# Tuning a nanobody against a bacterial aspartyl protease

Our target, an aspartyl protease family protein from Burkholderiales, or possibly one domain of it: MSPFVGNPPRPYADVTLNPSRLGVPTHKCLVDTGADYLLLPGSAAAASGLSLARSVTLVVSTVGGGVSMQLLTAVAVKIEGYRINVDVLFDPTNKCPPLAGRGVLLPAFAIGMQSSDWHWT

Our starting nanobody: EVQLVESGGGLVQPGGSLRLSCTASGMLSNIQLMGWYRQAPGNQRELAATINNQGTIDYADSVKGRFTISRDKNTVYLQMNSLKPEDTAVYYCHLILLRGPYRLNSYWGQGTQVTVSS

A model of the two together, with the target as the first chain:
């Protein structure tokens, strides 16, 4: 069975940034199949030993202003035990809920299918 | 519902120039970022240039001073000057839309081949 399809459905996935580094935190991320990005608070980058110096800046427009976010590409992550490289958005205001979008979910599903424990329907 | 159509690729000699364009169509509310990534055979996709909704531009170090990104409404352009064999790649148009609170979606074009060869 898929680790992301249950009875009842699982709303969260455990995600660890930079999993080869000792002492890095694991984040409980809300699964959101309507989103494409893994989204984490900016503090998660520092806590995992990741530099945002080479990140790309997005300004997410909201009513009353914008919030700068930082996109870091090809970040090593572990999701539900599977190791993959994915793009990550960081919210430096730390106000975002941690979200696991399709960019982290679909590669994890693909790895799970290769293990022969997985059913697609 | 979202389509990205790239054009302007081709074969050029070292030192030459090309201008890529990409037009987005479909359900395009709330564009956050447009840009270009590239992928050479055997390599991972890498950023070349982006322009966000505030006009902030980011370039990869390998293209700074030679490439210029610009945007006019739903069309993004990449002027590529002083082209080198190392710039040979498929160039993909990239679009990020905001679809809801914290719900960012990414869209990619089919790619246009750029080949720099004598």
């Amino acid at each position: 069975m898929s680790p992301f399809v249950g009875n009842p459905p699982r709303p969260y996935a455990d995600v660890t940034l930079n999993p080869s580094r000792l002492g890095v935190p694991t984040h409980k991320c809300l699964v959101d199949t309507g989103a494409d990005y893994l989204l984490l608070p900016g503090s998660a980058a520092a806590a995992s030993g990741l530099s945002l110096a080479r990140s790309v800046t997005l300004v997410v427009s909201t009513v009353g202003g914008g919030v700068s976010m930082q996109l870091l590409t090809a970040v090593a992550v572990k999701i539900e035990g599977y190791r993959i490289n994915v793009d990550v958005l960081f919210d430096p205001t730390n106000k975002c809920p941690p979200l696991a979008g399709r960019g982290v979910l679909l590669p994890a599903f693909a790895i799970g299918m290769q293990s022969s424990d997985w059913h697609w329907t | 519902e979202v389509q990205l159509v790239e054009s302007g690729g081709g074969l050029v000699q070292p030192g030459g120039s090309l201008r890529l364009s990409c037009t987005a169509s479909g359900m395009l509310s709330n564009i956050q970022l447009m840009g270009w990534y590239r992928q050479a055979p055997g390599n991972q996709r890498e950023l070349a240039a982006t322009i966000n909704n505030q006009g902030t531009i980011d370039y990869a170090d390998s293209v700074k001073g030679r490439f210029t990104i610009s945007r006019d409404k739903n069309t993004v352009y990449l002027q590529m000057n002083s082209l080198k064999p190392e710039d040979t790649a498929v160039y993909y148009c990239h679009l990020i839309l905001l679809r809801g609170p914290y719900r960012l979606n990414s869209y990619w074009g089919q790619g246009t081949q750029v080949t720099v060869s004598s």

The site combines target strands, including the stretch from Val56 to Val60, with loops bearing Asp32, Asp36 and Tyr37. Numbering runs sequentially along each chain, without an antibody scheme. All the structures and outcomes we discuss are computed, not measured.

## 1. T50R

With T50R, the predicted association is disfavored relative to the starting design. In CDR2, Thr50 rests against target Val56. Arginine keeps that contact and hydrogen-bonds to the target's Thr57 backbone, but binder Asn52 loses its own bond there, and binder Leu33 and Asp58 leave Val56. The longer side chain may crowd its neighbors.

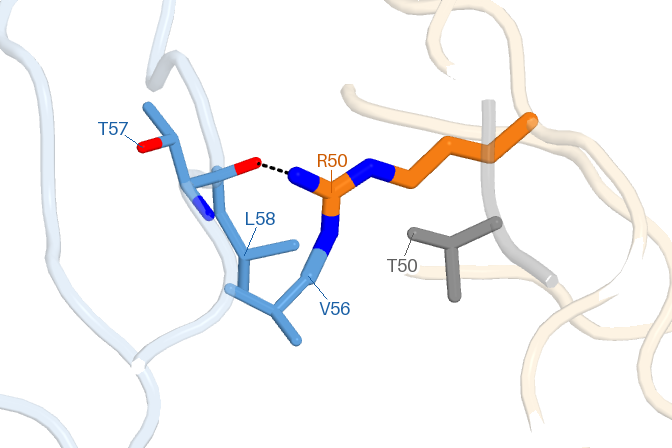
T50R beside target Val56, Thr57 and Leu58, with the old side chain gray, the new one orange and target residues blue. In every panel, a dashed line is a polar contact in that particular model; some don't hold up in repeat predictions, and the text doesn't count them.

## 2. S106K

The S106K variant shows poorer predicted binding. Ser106, in CDR3, hydrogen-bonds to target Tyr37 and, through its backbone, to Asp36. Lysine keeps the backbone bond and forms a salt bridge with target Asp87, but the Tyr37 bond goes, as does binder Leu33's contact with Val56. A new charge pair evidently guarantees nothing.

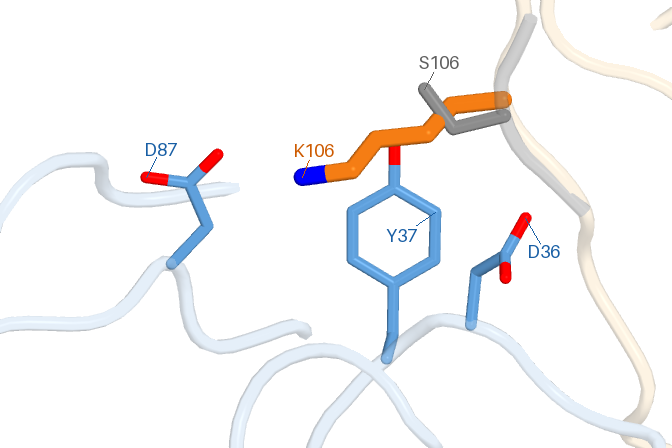
S106K with target Asp36, Tyr37 and Asp87.

## 3. Y102D

Applied to this binder, Y102D is predicted to be detrimental. The CDR3 tyrosine lies against target Leu39, Met69, Cys96 and Pro97, whereas aspartate only grazes Thr62. Neighboring binder Arg103 also loses its salt bridge to Asp32. A short, charged group is probably a poor substitute for a ring on this nonpolar patch.

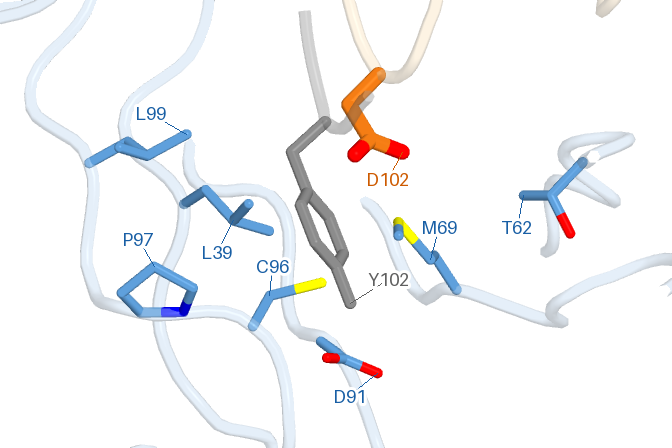
Y102D with target Leu39, Thr62, Met69, Cys96 and Pro97.

## 4. L33R

For L33R, the computed verdict is unfavorable. Leu33, in CDR1, nestles against target Val56 and Leu58. Arginine cannot be placed reliably, so we can only suspect that its charge suits these greasy neighbors badly.

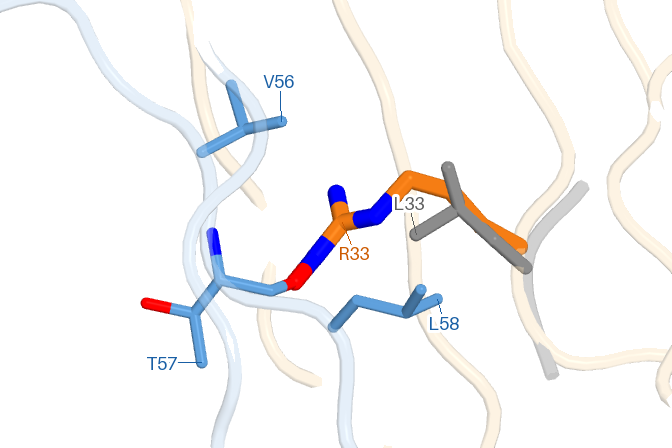
L33R near target Val56, Thr57 and Leu58.

## 5. L104F

The L104F variant's predicted affinity is far higher than the starting design's. Leu104, in CDR3, makes a backbone-to-backbone hydrogen bond with target Asp36 and touches Tyr37, Val60 and Leu89. Phenylalanine retains all of that and reaches Leu58 and Met69, while binder Gln32 also meets Leu58. The ring seems to fill this hydrophobic pocket more completely. We carry L104F forward.

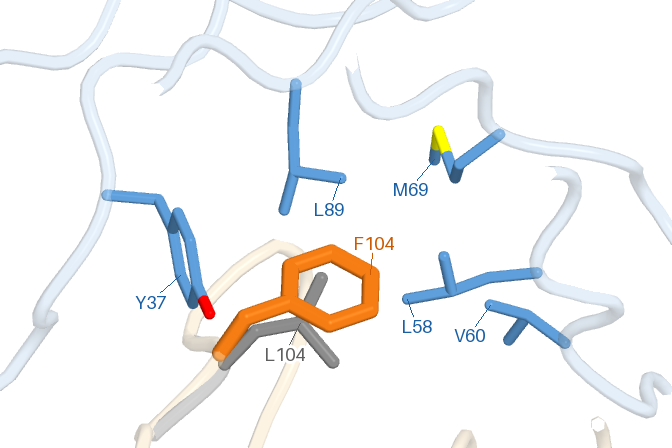
L104F among target Tyr37, Leu58, Val60, Met69 and Leu89.

## 6. S106G

The S106G variant is expected to bind about as well as the best design so far. Glycine gives up serine's contacts with target Tyr37 but keeps the backbone bond to Asp36, and a few contacts appear elsewhere. The serine side chain looks dispensable, though we leave it in place.

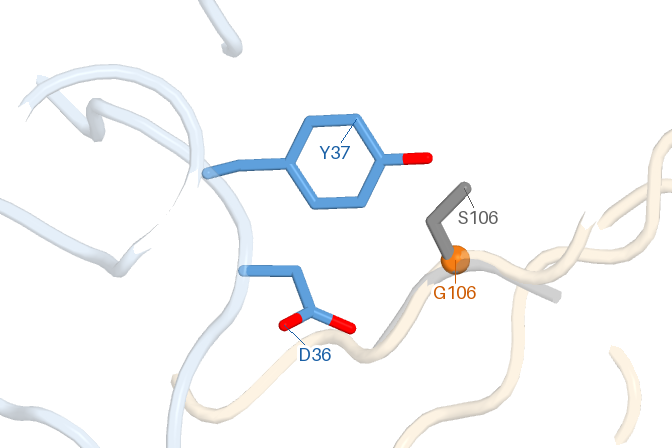
S106G with target Asp36 and Tyr37.

## 7. R103M

For the binder carrying R103M, modelled association is weaker than for the best design so far. Methionine covers target Gly34 and Ala35, as the CDR3 arginine does, but cannot form its salt bridge with Asp32. Binder Asp61 also loses its pairing with target Arg54. Packing alone appears insufficient here.

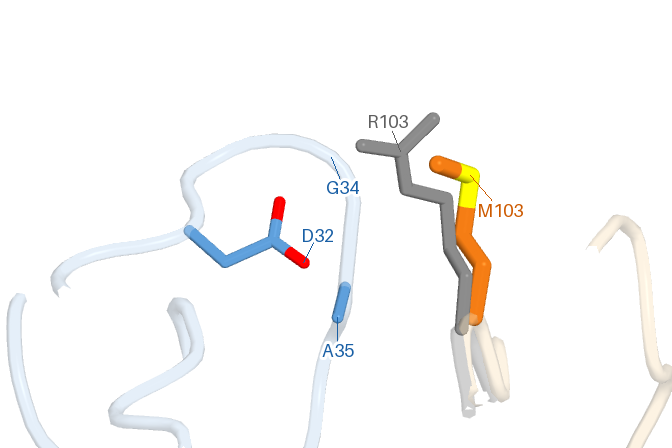
R103M with target Asp32, Gly34 and Ala35.

## 8. I57K

The I57K variant shows better predicted binding. Neither isoleucine nor lysine at this CDR2 position holds a steady contact with the target, and binder Ser106 actually loses its hydrogen bond to Tyr37. The contacts do not explain this gain. I57K joins L104F in the best design so far.

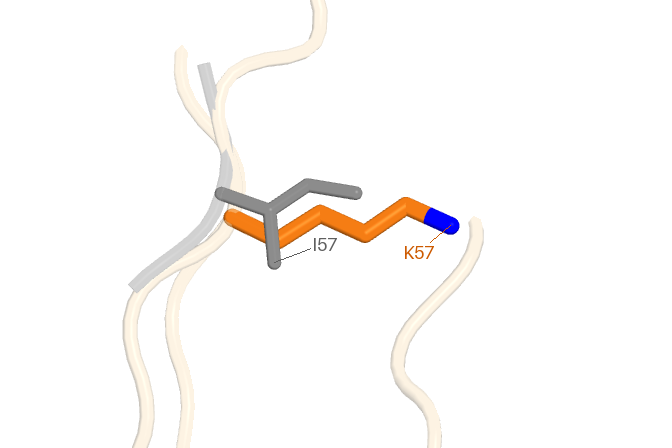
I57K, with no target residue near enough to draw.

## 9. N52R

N52R is predicted to be strongly detrimental to binding. Asn52, in CDR2, hydrogen-bonds to the target's Thr57 backbone. Arginine does too, and adds packing there. However, binder Gln32 leaves Leu58, binder Leu33 leaves Val56, and the binder's framework Tyr37 loses a hydrogen bond to target Asp87. Despite new bonds elsewhere, the replacement seems to unsettle the surrounding fit.

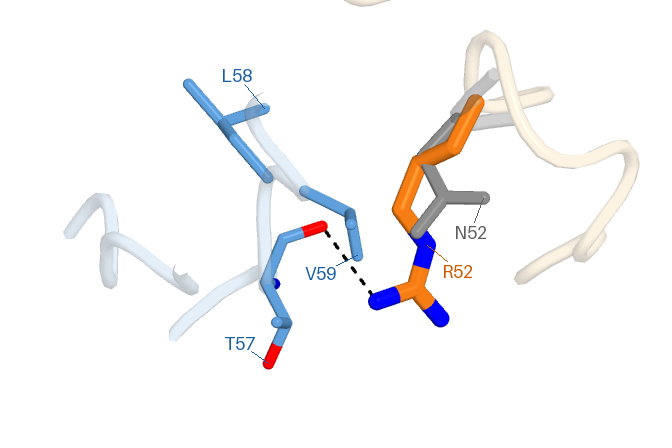
N52R along target Thr57, Leu58 and Val59.

## 10. L98F

The computed verdict on L98F is that it makes little difference. Leu98, in CDR3, now only brushes target Val60. Phenylalanine sits more firmly against it, and binder Gln32 gains contact there too, but this extra packing apparently adds little. We keep leucine.

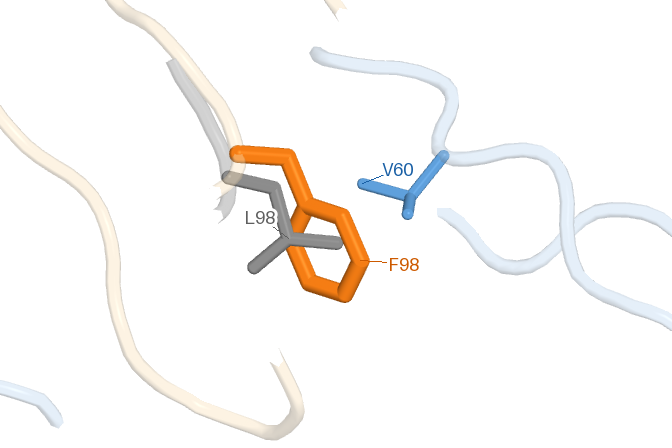
L98F beside target Val60.

## 11. F104P

The F104P variant's modelled affinity is far below that of the best design so far. Proline touches only target Leu58 and Leu89, abandoning Tyr37, Val60 and Met69. Lacking an amide hydrogen, it also cannot donate a backbone hydrogen bond, and the link from this position to Asp36 disappears. Both losses plausibly contribute.

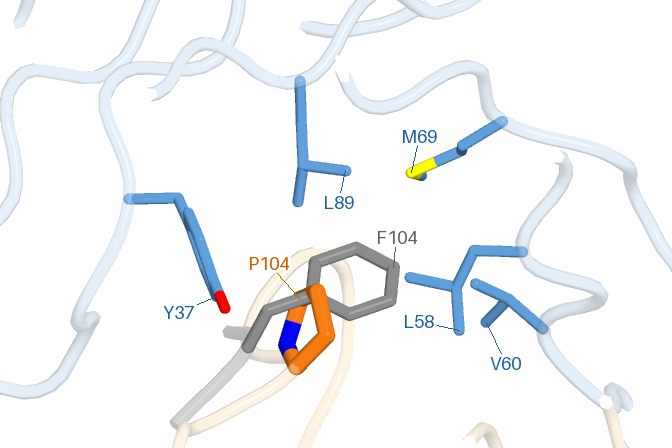
F104P among target Tyr37, Leu58, Val60, Met69 and Leu89.

## 12. N52D

The N52D variant is expected to bind much worse. Aspartate trades the bond to the target's Thr57 backbone for one to Val59, and touches Leu58. As with arginine, binder Leu33 leaves Val56 and binder Tyr37 loses Asp87. Both charges fare badly, suggesting that a compact, neutral amide suits this strand.

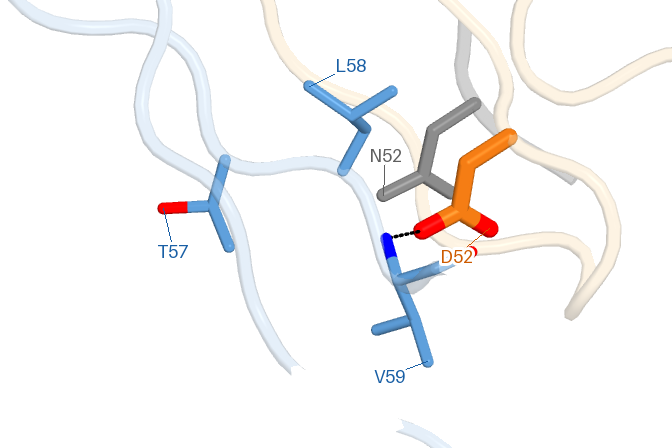
N52D along target Thr57, Leu58 and Val59.

## 13. S106D

With S106D, predicted association is on par with the best design so far. Aspartate keeps the backbone bond to target Asp36 and restores a hydrogen bond to Tyr37, but brings its negative charge close to Asp36. These effects may cancel, or small side chains may simply matter little here, as glycine suggests. Serine stays.

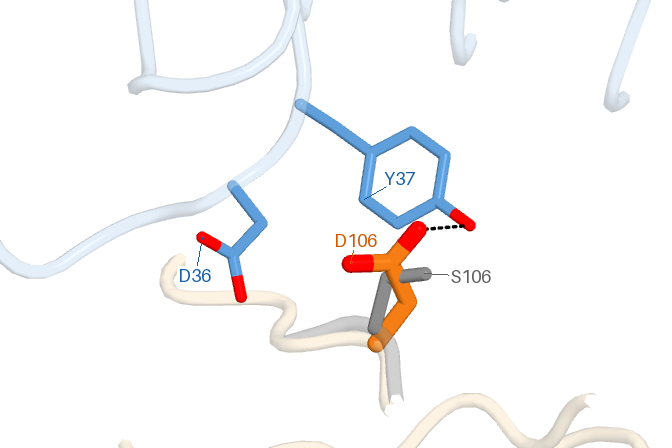
S106D with target Asp36 and Tyr37.

## 14. L98Y

The L98Y variant shows essentially unchanged predicted binding. Tyrosine extends leucine's light touch on target Val60 into packing against Val60 and Thr62. Neither aromatic ring helps, so this position is probably peripheral, and leucine remains.

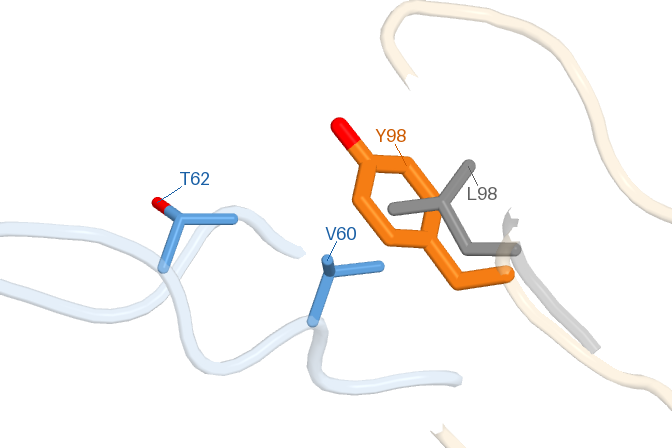
L98Y beside target Val60 and Thr62.

## 15. D58E

In this binder, D58E is predicted to harm binding. Asp58, in CDR2, leans on target Val56, and glutamate does the same with the same charge. Its extra methylene may fit less well, but the contacts reveal no cause.

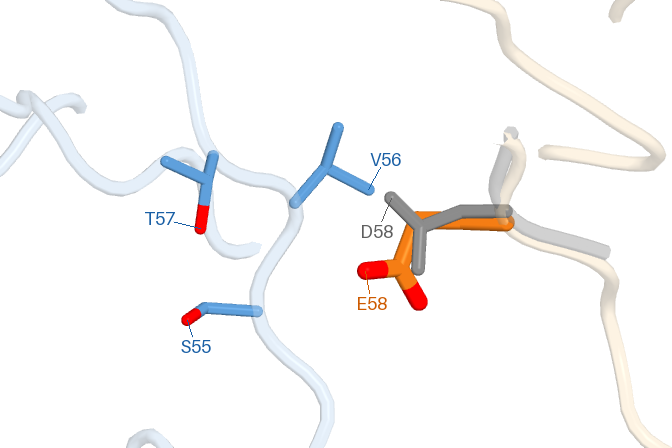
D58E near target Ser55, Val56 and Thr57.

## 16. T50I

For T50I, the computed verdict is strongly unfavorable. Isoleucine touches target Val56 just as threonine does, yet binder Leu33 loses its hold on that valine. Arginine here causes the same loss, so we might infer that there is little room for anything larger than threonine.

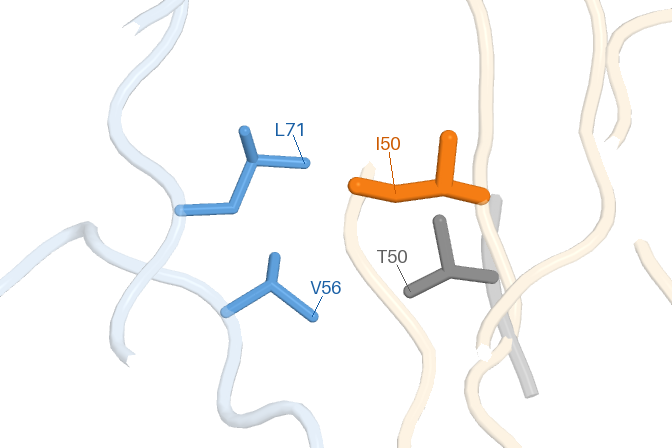
T50I with target Val56 and Leu71.

## 17. R103K

The R103K variant's predicted affinity roughly matches that of the best design so far. Lysine drops the packing on target Gly34 and Ala35 but preserves the salt bridge with Asp32. Methionine does the reverse and fares worse, which points to positive charge as the important feature. We retain arginine.

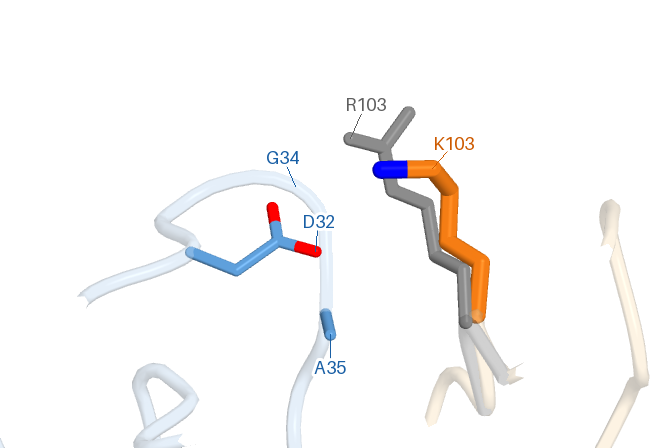
R103K with target Asp32, Gly34 and Ala35.

## 18. F104L

The F104L variant is expected to bind far worse than the best design so far. Restoring leucine preserves the backbone bond to target Asp36 and packing on Tyr37 and Leu89, but loses Leu58, Val60 and Met69. Because that bond survives, the comparison supports pocket filling as the source of phenylalanine's advantage.

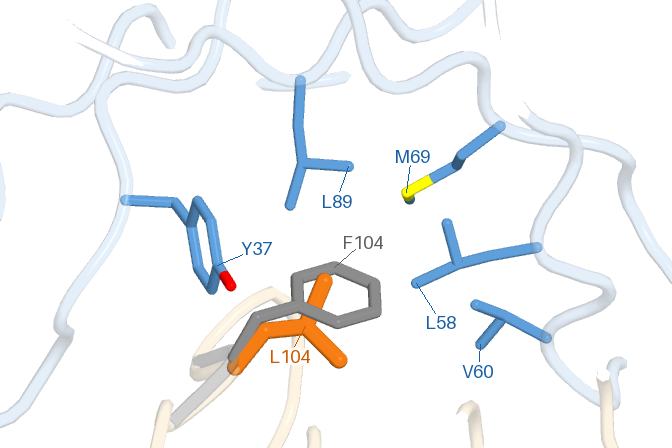
F104L among target Tyr37, Leu58, Val60, Met69 and Leu89.

## What the predictions favor

The best design overall is I57K/L104F, with a confidently modelled interface and far better predicted binding than the start. Here is its sequence: EVQLVESGGGLVQPGGSLRLSCTASGMLSNIQLMGWYRQAPGNQRELAATINNQGTKDYADSVKGRFTISRDKNTVYLQMNSLKPEDTAVYYCHLILLRGPYRFNSYWGQGTQVTVSS

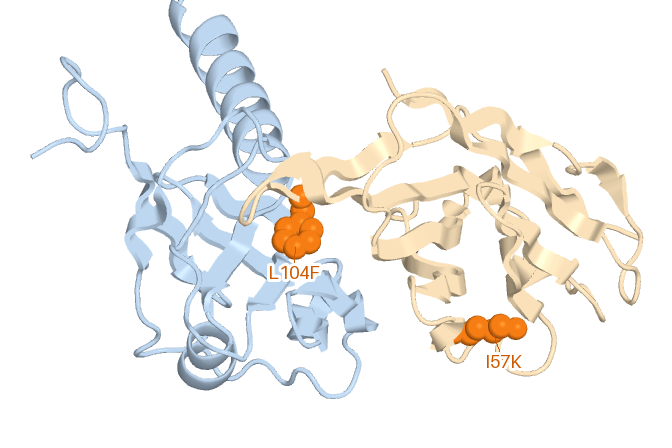
The whole final complex, with the target pale blue, the binder pale orange and side chains that differ from the start as orange spheres.

So what does this target want? The predictions favor three neighboring CDR3 anchors. Binder Tyr102 lays a ring over target Leu39, Met69, Cys96 and Pro97. Position 103 supplies a positive charge, arginine or lysine, for target Asp32. Phe104 fills the pocket of target Tyr37, Leu58, Val60, Met69 and Leu89 while its backbone pairs with Asp36.

Along the target's Val56 strand, they favor the existing fit: nonpolar Leu33, small Thr50, neutral Asn52 and short Asp58 on the binder. Lysine is preferred to isoleucine at binder position 57, for reasons unknown. Position 98 tolerates aromatic rings, and 106 tolerates glycine or aspartate, without predicted benefit.

The changes to avoid in the binder are lysine at 106, aspartate at 102, loss of charge at 103, leucine or proline at 104, charge at 33 or 52, and extra bulk at 50 or 58, where even a modest enlargement is predicted to weaken binding.